# Reshaping a helical minibinder against a DUF4440 protein

Target, a DUF4440 domain-containing protein from Alphaproteobacteria: MRSTGARDHEELKRLNARINDAENRGDRVFLAAVLAPKFAFQRADPERTVDDAGTFLQKVAPGGERTIRVLKPIQLFNDRALVQCIVTQGGRDYHNLRLFVRRDEEWKLLAWANEPH

Starting binder, 77 residues: SSSKMFKLIAFFIMLLADQYANSKEDKEEAEKARKRLEDFADEVAEKAAKSDDDDDDDDDDEIESMLERLLEILDEF

Backbone model:
Amino acid sequence: MRSTGARDHEELKRLNARINDAENRGDRVFLAAVLAPKFAFQRADPERTVDDAGTFLQKVAPGGERTIRVLKPIQLFNDRALVQCIVTQGGRDYHNLRLFVRRDEEWKLLAWANEPH
Amino acid sequence: SSSKMFKLIAFFIMLLADQYANSKEDKEEAEKARKRLEDFADEVAEKAAKSDDDDDDDDDDEIESMLERLLEILDEF
Repeated sequence: MRSTGARDHEELKRLNARINDAENRGDRVFLAAVLAPKFAFQRADPERTVDDAGTFLQKVAPGGERTIRVLKPIQLFNDRALVQCIVTQGGRDYHNLRLFVRRDEEWKLLAWANEPH
Repeated sequence: SSSKMFKLIAFFIMLLADQYANSKEDKEEAEKARKRLEDFADEVAEKAAKSDDDDDDDDDDEIESMLERLLEILDEF
């Protein structure tokens, strides 16, 4: 068992929270730096819109006031990690799945989908 | 609702399958990965259709197992 698992869990918890904070602040520079190539985000709208990185970043705006909590221990396997979390915004809860990948020793967000609670 | 979580997982798997369809990598390997993921998404979607909102404890174990299987499938590529 590799000892890096505990360090990766901590980095992923922190990165997941920093992404939420960056969304609240509209920090597109940070978000662009942590999205993996071919990033895709499936939104919880009735059309199930899938945004690429450019579209996601274009929609980011300050004042979102999202809070986030991780639901389960982060599932880590080699260079991939899955995070289940609840994001609360505007009095609504959203279930979220986020897939992170390690590239060049850095965790990046590759895929994200959510659904209203 | 466990049904909503199974649906979310199925959509998430399909999202990943579409990412492979847009890959610049070996087209044959990308298509095999896409089909593997689409077949798994169909399996999860069928489970979602049969879900009746039973005991959350049992569903939590199954959800965790499905996500472990997803990670294992992704590691095949």

The site lies mostly on the target's strands. Binder helix 1 covers target L97, L99 and A111 to A113 and reaches toward K38, Q42 and R48. Binder helix 3 lies against target Q75, F77, R80 and L82.

Every structure here, and every gain, loss or tie, is computed rather than measured. Each design is built on the current lead, initially the starting binder, and compared with it. All substitutions are in the binder.

## K4→H and L15→F

Would K4→H with L15→F hurt how this binder sticks to the target?

Prediction: Yes, it should hurt. On helix 1, F15 keeps the leucine's contacts with target A40, Q42 and V50 and adds F41 and A111, but nearby binder Q19 loses its hydrogen bond to the target L110 backbone. The ring may crowd this patch. H4 gives up the lysine's faint contact with target P116 and H117.

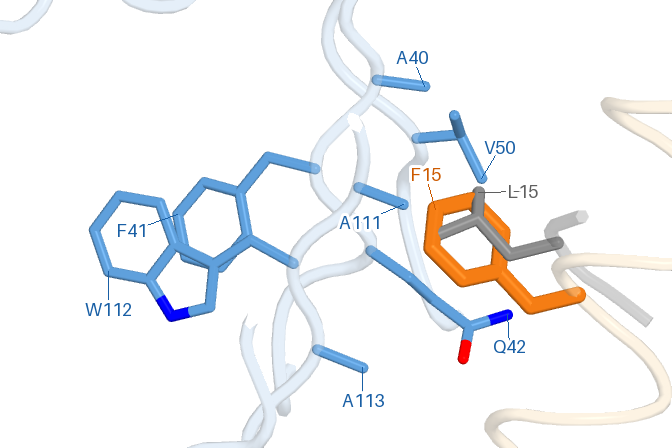
L15→F near target A40, Q42 and V50, with the old side chain gray, the new one orange and target residues blue. Dashes in these pictures mark polar contacts in a single prediction; the text follows the consensus of the predictions, so the two can differ.

## L15→F and S23→A

How would L15→F with S23→A change engagement with the target?

Prediction: It weakens engagement. F15 now rests on target A40 and A111, leaving Q42 and V50, and binder Q19 again loses target L110. Position 23 only grazes target K38 either way, making phenylalanine the likelier cause.

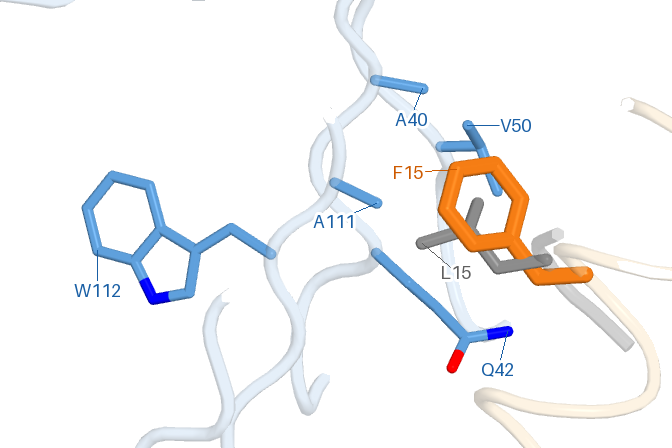
L15→F near target A40, V50 and A111.

## F11→S and Q19→W

Would swapping in F11→S and Q19→W be an upgrade for binding?

Prediction: Yes, an upgrade. S11 replaces a ring lying against target R48 with a hydrogen bond to target Q42. W19 keeps the hydrogen bond to the target K38 backbone and packs against K38 and L110, giving up A40 and the bond to L110. A small hydroxyl plausibly suits the polar patch, and a broad ring the nonpolar parts of lysine and leucine, but their shares cannot be separated. This design becomes the current lead.

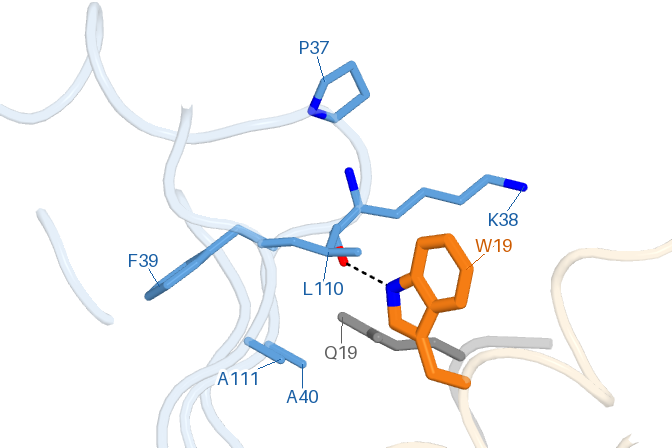
Q19→W near target K38, A40 and L110.

## F12→L, L15→T and D75→I

Is the interaction likely to be reinforced by F12→L, L15→T and D75→I?

Prediction: No, it is severely undermined. The binder can no longer be placed reliably, so its new contacts are unknown. In the current lead, F12 sits among target L82, L97, L99 and A111 to A113, L15 touches target Q42 and V50, and D75 forms a salt bridge with target R80. Shrinking two nonpolar side chains while removing that charge probably costs too much support.

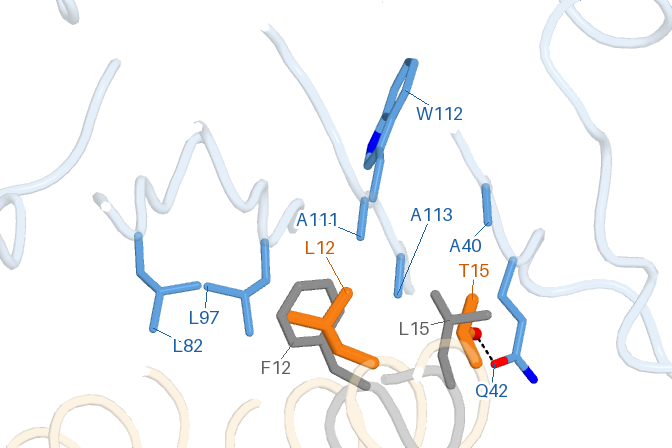
F12→L and L15→T near target Q42, L97 and W112.

## L15→F and E64→K

Would the binder bind better or worse after L15→F and E64→K?

Prediction: Much worse. F15 adds target A40 and A111, while binder F12 loses target L99, again suggesting crowding. On helix 3, K64 still touches target P73, but its reversed charge near target K72 could also contribute. More contacts need not mean a better fit.

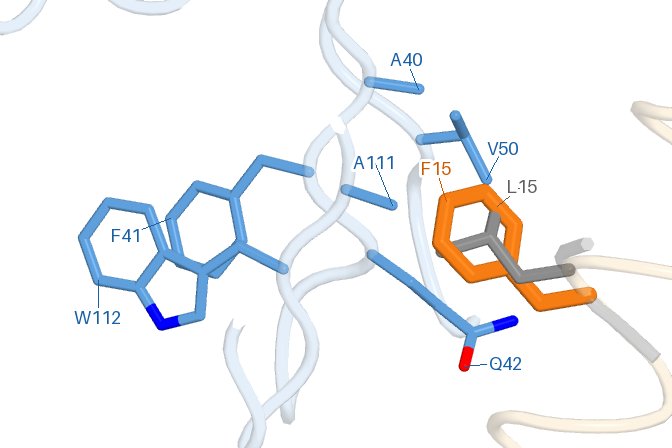
L15→F near target A40, Q42 and A111.

## I63→D and L71→M

Does the I63→D, L71→M variant bind better or worse than the current lead?

Prediction: Worse; binding drops. D63 loses the isoleucine's marginal contact with target Q84. M71 reaches target A81 and L99 but leaves L76, and binder L70 slips off target L82. Flexible methionine may fill this spot less snugly than leucine, though the added charge may also matter.

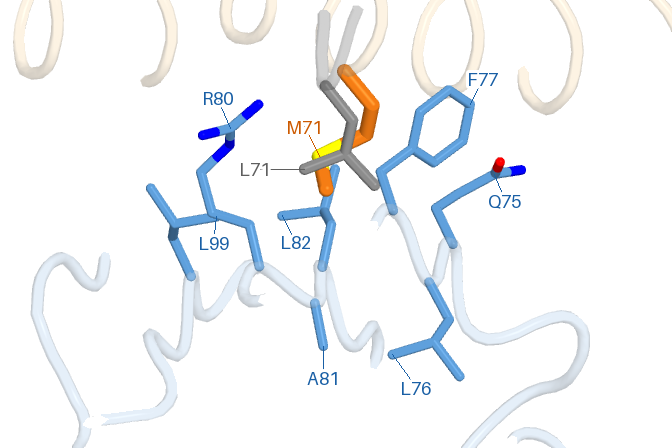
L71→M near target L76, F77 and L82.

## L70→M and L74→A

Would L70→M with L74→A hurt the binder's hold?

Prediction: Yes, badly. M70 still meets target L82. A74, however, loses the leucine's packing against target R80 and L99, making only a backbone hydrogen bond to R80, and binder D75 loses its salt bridge there. Leucine's bulk probably helps seat this end of helix 3.

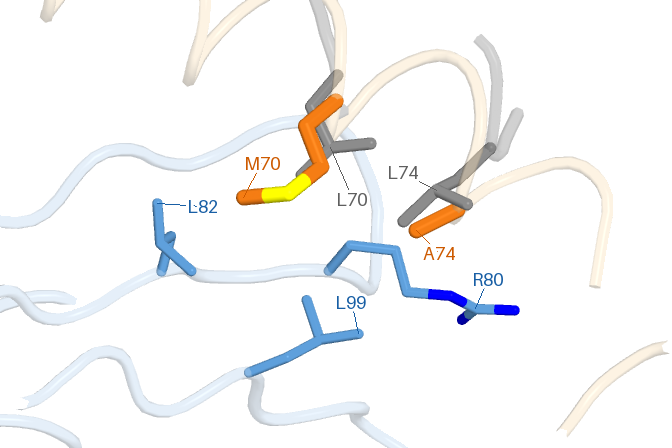
L70→M and L74→A near target R80, L82 and L99.

## I9→V, S11→D and I63→E

How would I9→V, S11→D and I63→E change engagement?

Prediction: They weaken it. D11 trades the hydrogen bond to target Q42 for a salt bridge with R48, but sits close to target E115, where repulsion may cancel the benefit. V9 skims target L97 much as isoleucine does, and E63 loses the light touch on target Q84.

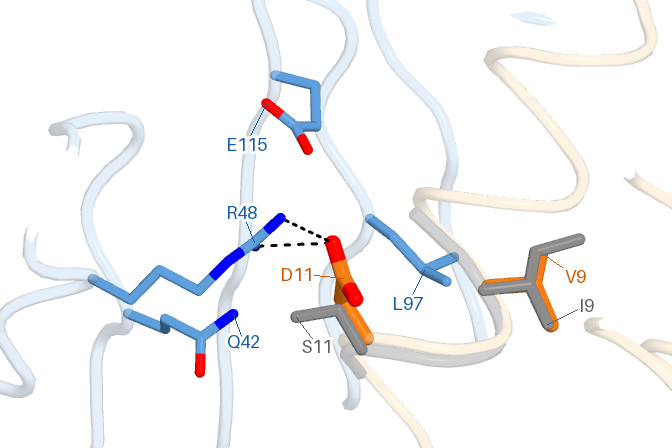
S11→D and I9→V near target R48, L97 and E115.

## I9→V, Y20→F and L71→H

Would swapping in I9→V, Y20→F and L71→H be an upgrade?

Prediction: No, a steep downgrade. H71 keeps target F77 and L82 but loses Q75, L76 and R80. A polar ring probably fits this largely nonpolar seat poorly. F20 lacks the hydroxyl that bonds to target R80, while V9 remains peripheral.

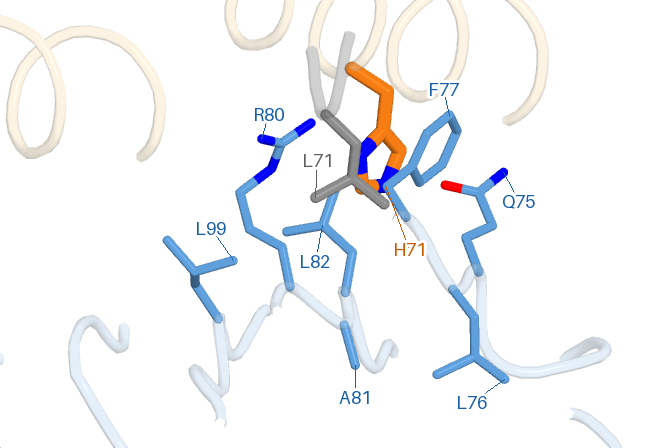
L71→H near target F77, R80 and L82.

## M5→T and D42→S

Is the interaction likely to be reinforced by M5→T and D42→S?

Prediction: No, it stays about the same. The shorter T5 keeps target H95 and lets go of Q84. Binder position 42, on helix 2, has no lasting target contact in either form. Binder Y20 loses its bond to target R80, apparently at little cost. The current lead stays.

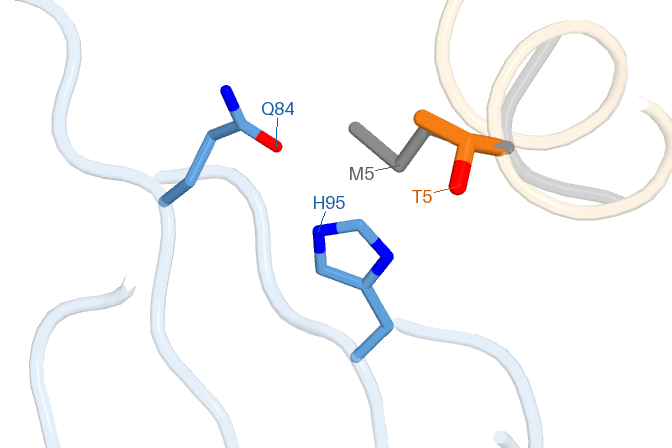
M5→T near target Q84 and H95.

## M5→T, E64→N and E68→Q

Would the binder bind better or worse after M5→T, E64→N and E68→Q?

Prediction: Better. N64 stays against target P73 and adds a hydrogen bond to Q75. Q68, whose glutamate only brushes target Q75, bonds to the target L76 backbone. Amides can donate hydrogen bonds where carboxylates cannot, which may suit this strand edge. T5 again keeps only target H95, and its earlier tie points to the amide pair as the source of the gain. This design becomes the current lead.

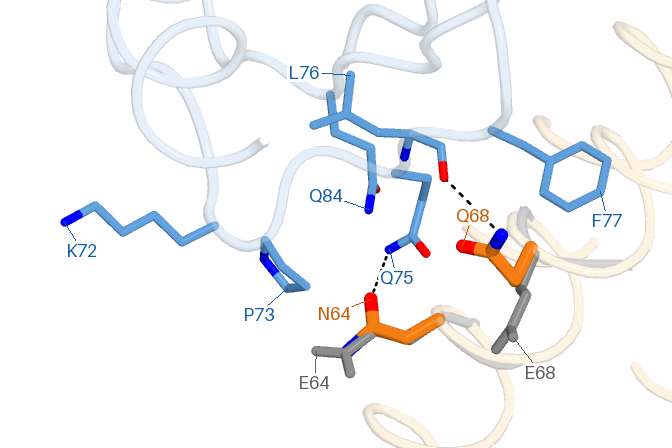
E64→N and E68→Q near target P73, Q75 and L76.

## E38→G and E72→K

Does the E38→G, E72→K variant bind better or worse than the current lead?

Prediction: Neither, it is about the same. Binder position 38 stays out of the interface. K72 leans on target F77 as the glutamate does, so that contact probably depends on the side chain's carbon stem more than its charge. The current lead stays.

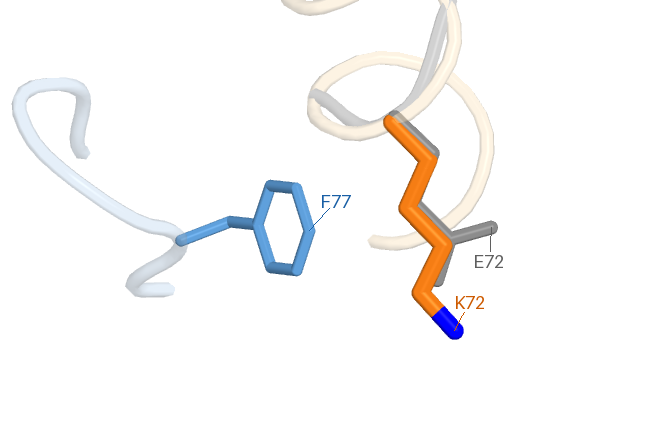
E72→K beside target F77.

## L8→N, L67→Y and L74→W

Would L8→N, L67→Y and L74→W hurt how the binder sticks?

Prediction: Yes, severely. N8 hydrogen-bonds to target E115 but abandons H95, L97, A113 and N114, probably a poor exchange for leucine's packing. Y67 keeps the same partners, including target L82 and Q84. W74 adds target L110, yet the salt bridge from binder D75 to target R80 breaks, as it does with A74. Position 74 may need leucine's intermediate size.

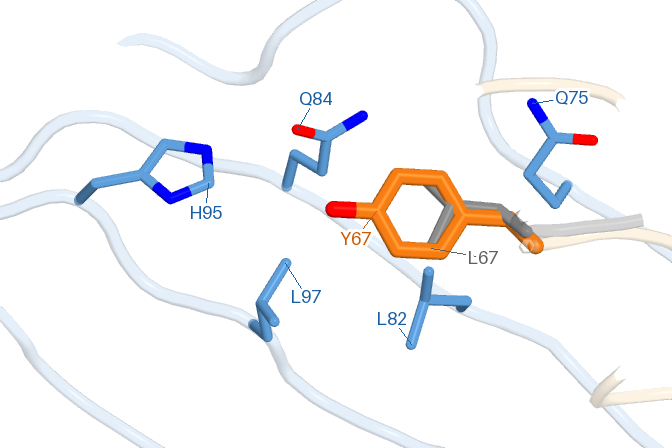
L67→Y near target L82, Q84 and L97.

## I9→V, F12→Y and L71→I

How would I9→V, F12→Y and L71→I change engagement?

Prediction: They weaken it sharply. Y12 bonds to the backbone of target L99 and A111, but both it and binder L16 lose packing against L99. The hydroxyl may be awkward in this nonpolar pocket. I71, branched nearer the backbone, loses target Q75 and L82, and binder Q68 loses its bond to target L76. V9 still only skims target L97.

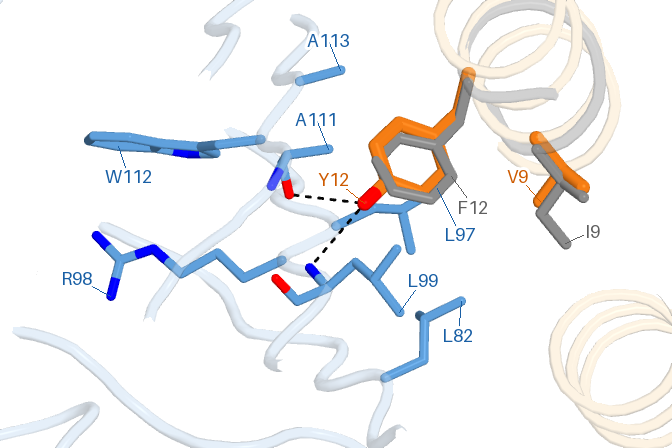
F12→Y and I9→V near target L97, L99 and A111.

## T5→N and L8→I

Would swapping in T5→N and L8→I be an upgrade?

Prediction: No, a downgrade. N5 adds a hydrogen bond to target H95, but I8 loses target L97 and A113 while picking up N96. Asparagine at position 8 loses those same two partners, suggesting that leucine's shape matters as well as its nonpolar character.

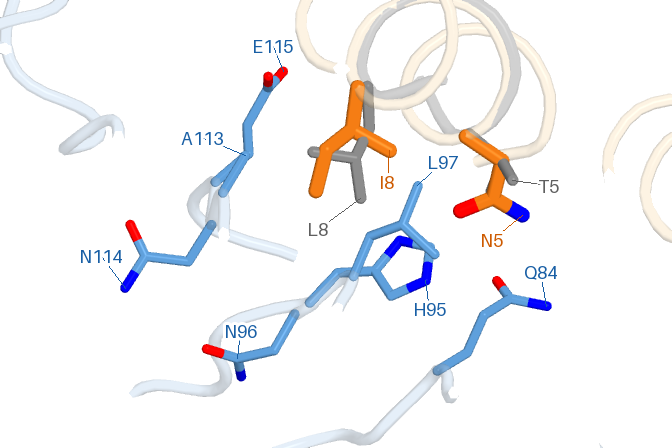
T5→N and L8→I near target H95, L97 and A113.

## W19→I, N22→D and E72→K

Is the interaction likely to be reinforced by W19→I, N22→D and E72→K?

Prediction: No, it is left much as it is. I19 gives up target K38, hydrogen bond included, but keeps L110 and gains A40. D22 comes just within reach of target K38, and K72 stays on target F77. Nonpolar cover of L110 may be enough at position 19. The current lead stays.

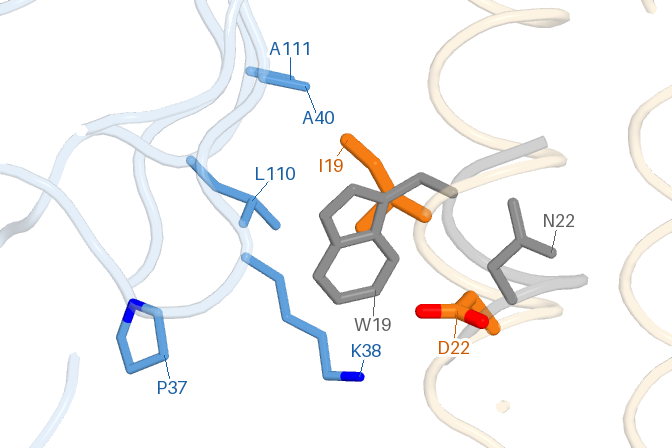
W19→I and N22→D near target K38, A40 and L110.

## The best design

The best design carries M5→T, F11→S, Q19→W, E64→N and E68→Q. It is predicted to bind far better than the starting binder, with a confidently modelled interface.

Final sequence: SSSKTFKLIASFIMLLADWYANSKEDKEEAEKARKRLEDFADEVAEKAAKSDDDDDDDDDDEINSMLQRLLEILDEF

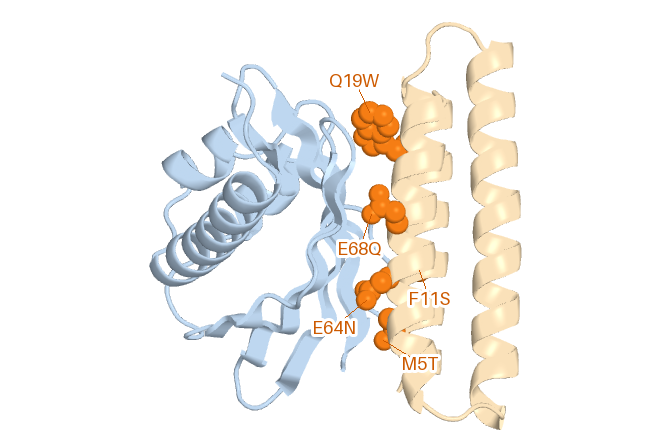
The final complex, with the target pale blue, the binder pale orange and side chains that differ from the start as orange spheres.

## What this target wants

The predictions favor a closely fitted nonpolar core. On binder helix 1, that means L8 against target L97 and A113, F12 among target L82, L97 and L99, and L15 beside target Q42 and V50. On helix 3, it means L71 against target F77 and L82, and L74 against target R80 and L99, with D75 pairing with R80.

Around that core, they favor a small neutral hydroxyl at binder position 11, tryptophan or isoleucine at 19, and amides at 64 and 68 facing target Q75 and L76. Binder positions 5 and 72 appear more tolerant.

Because substitutions come in groups, individual blame remains an inference. Still, the predictions argue against phenylalanine at 15, polar groups at 8, 12 or 71, acids at 11 or 63, and reshaping the core leucines, even when the replacement gains a contact.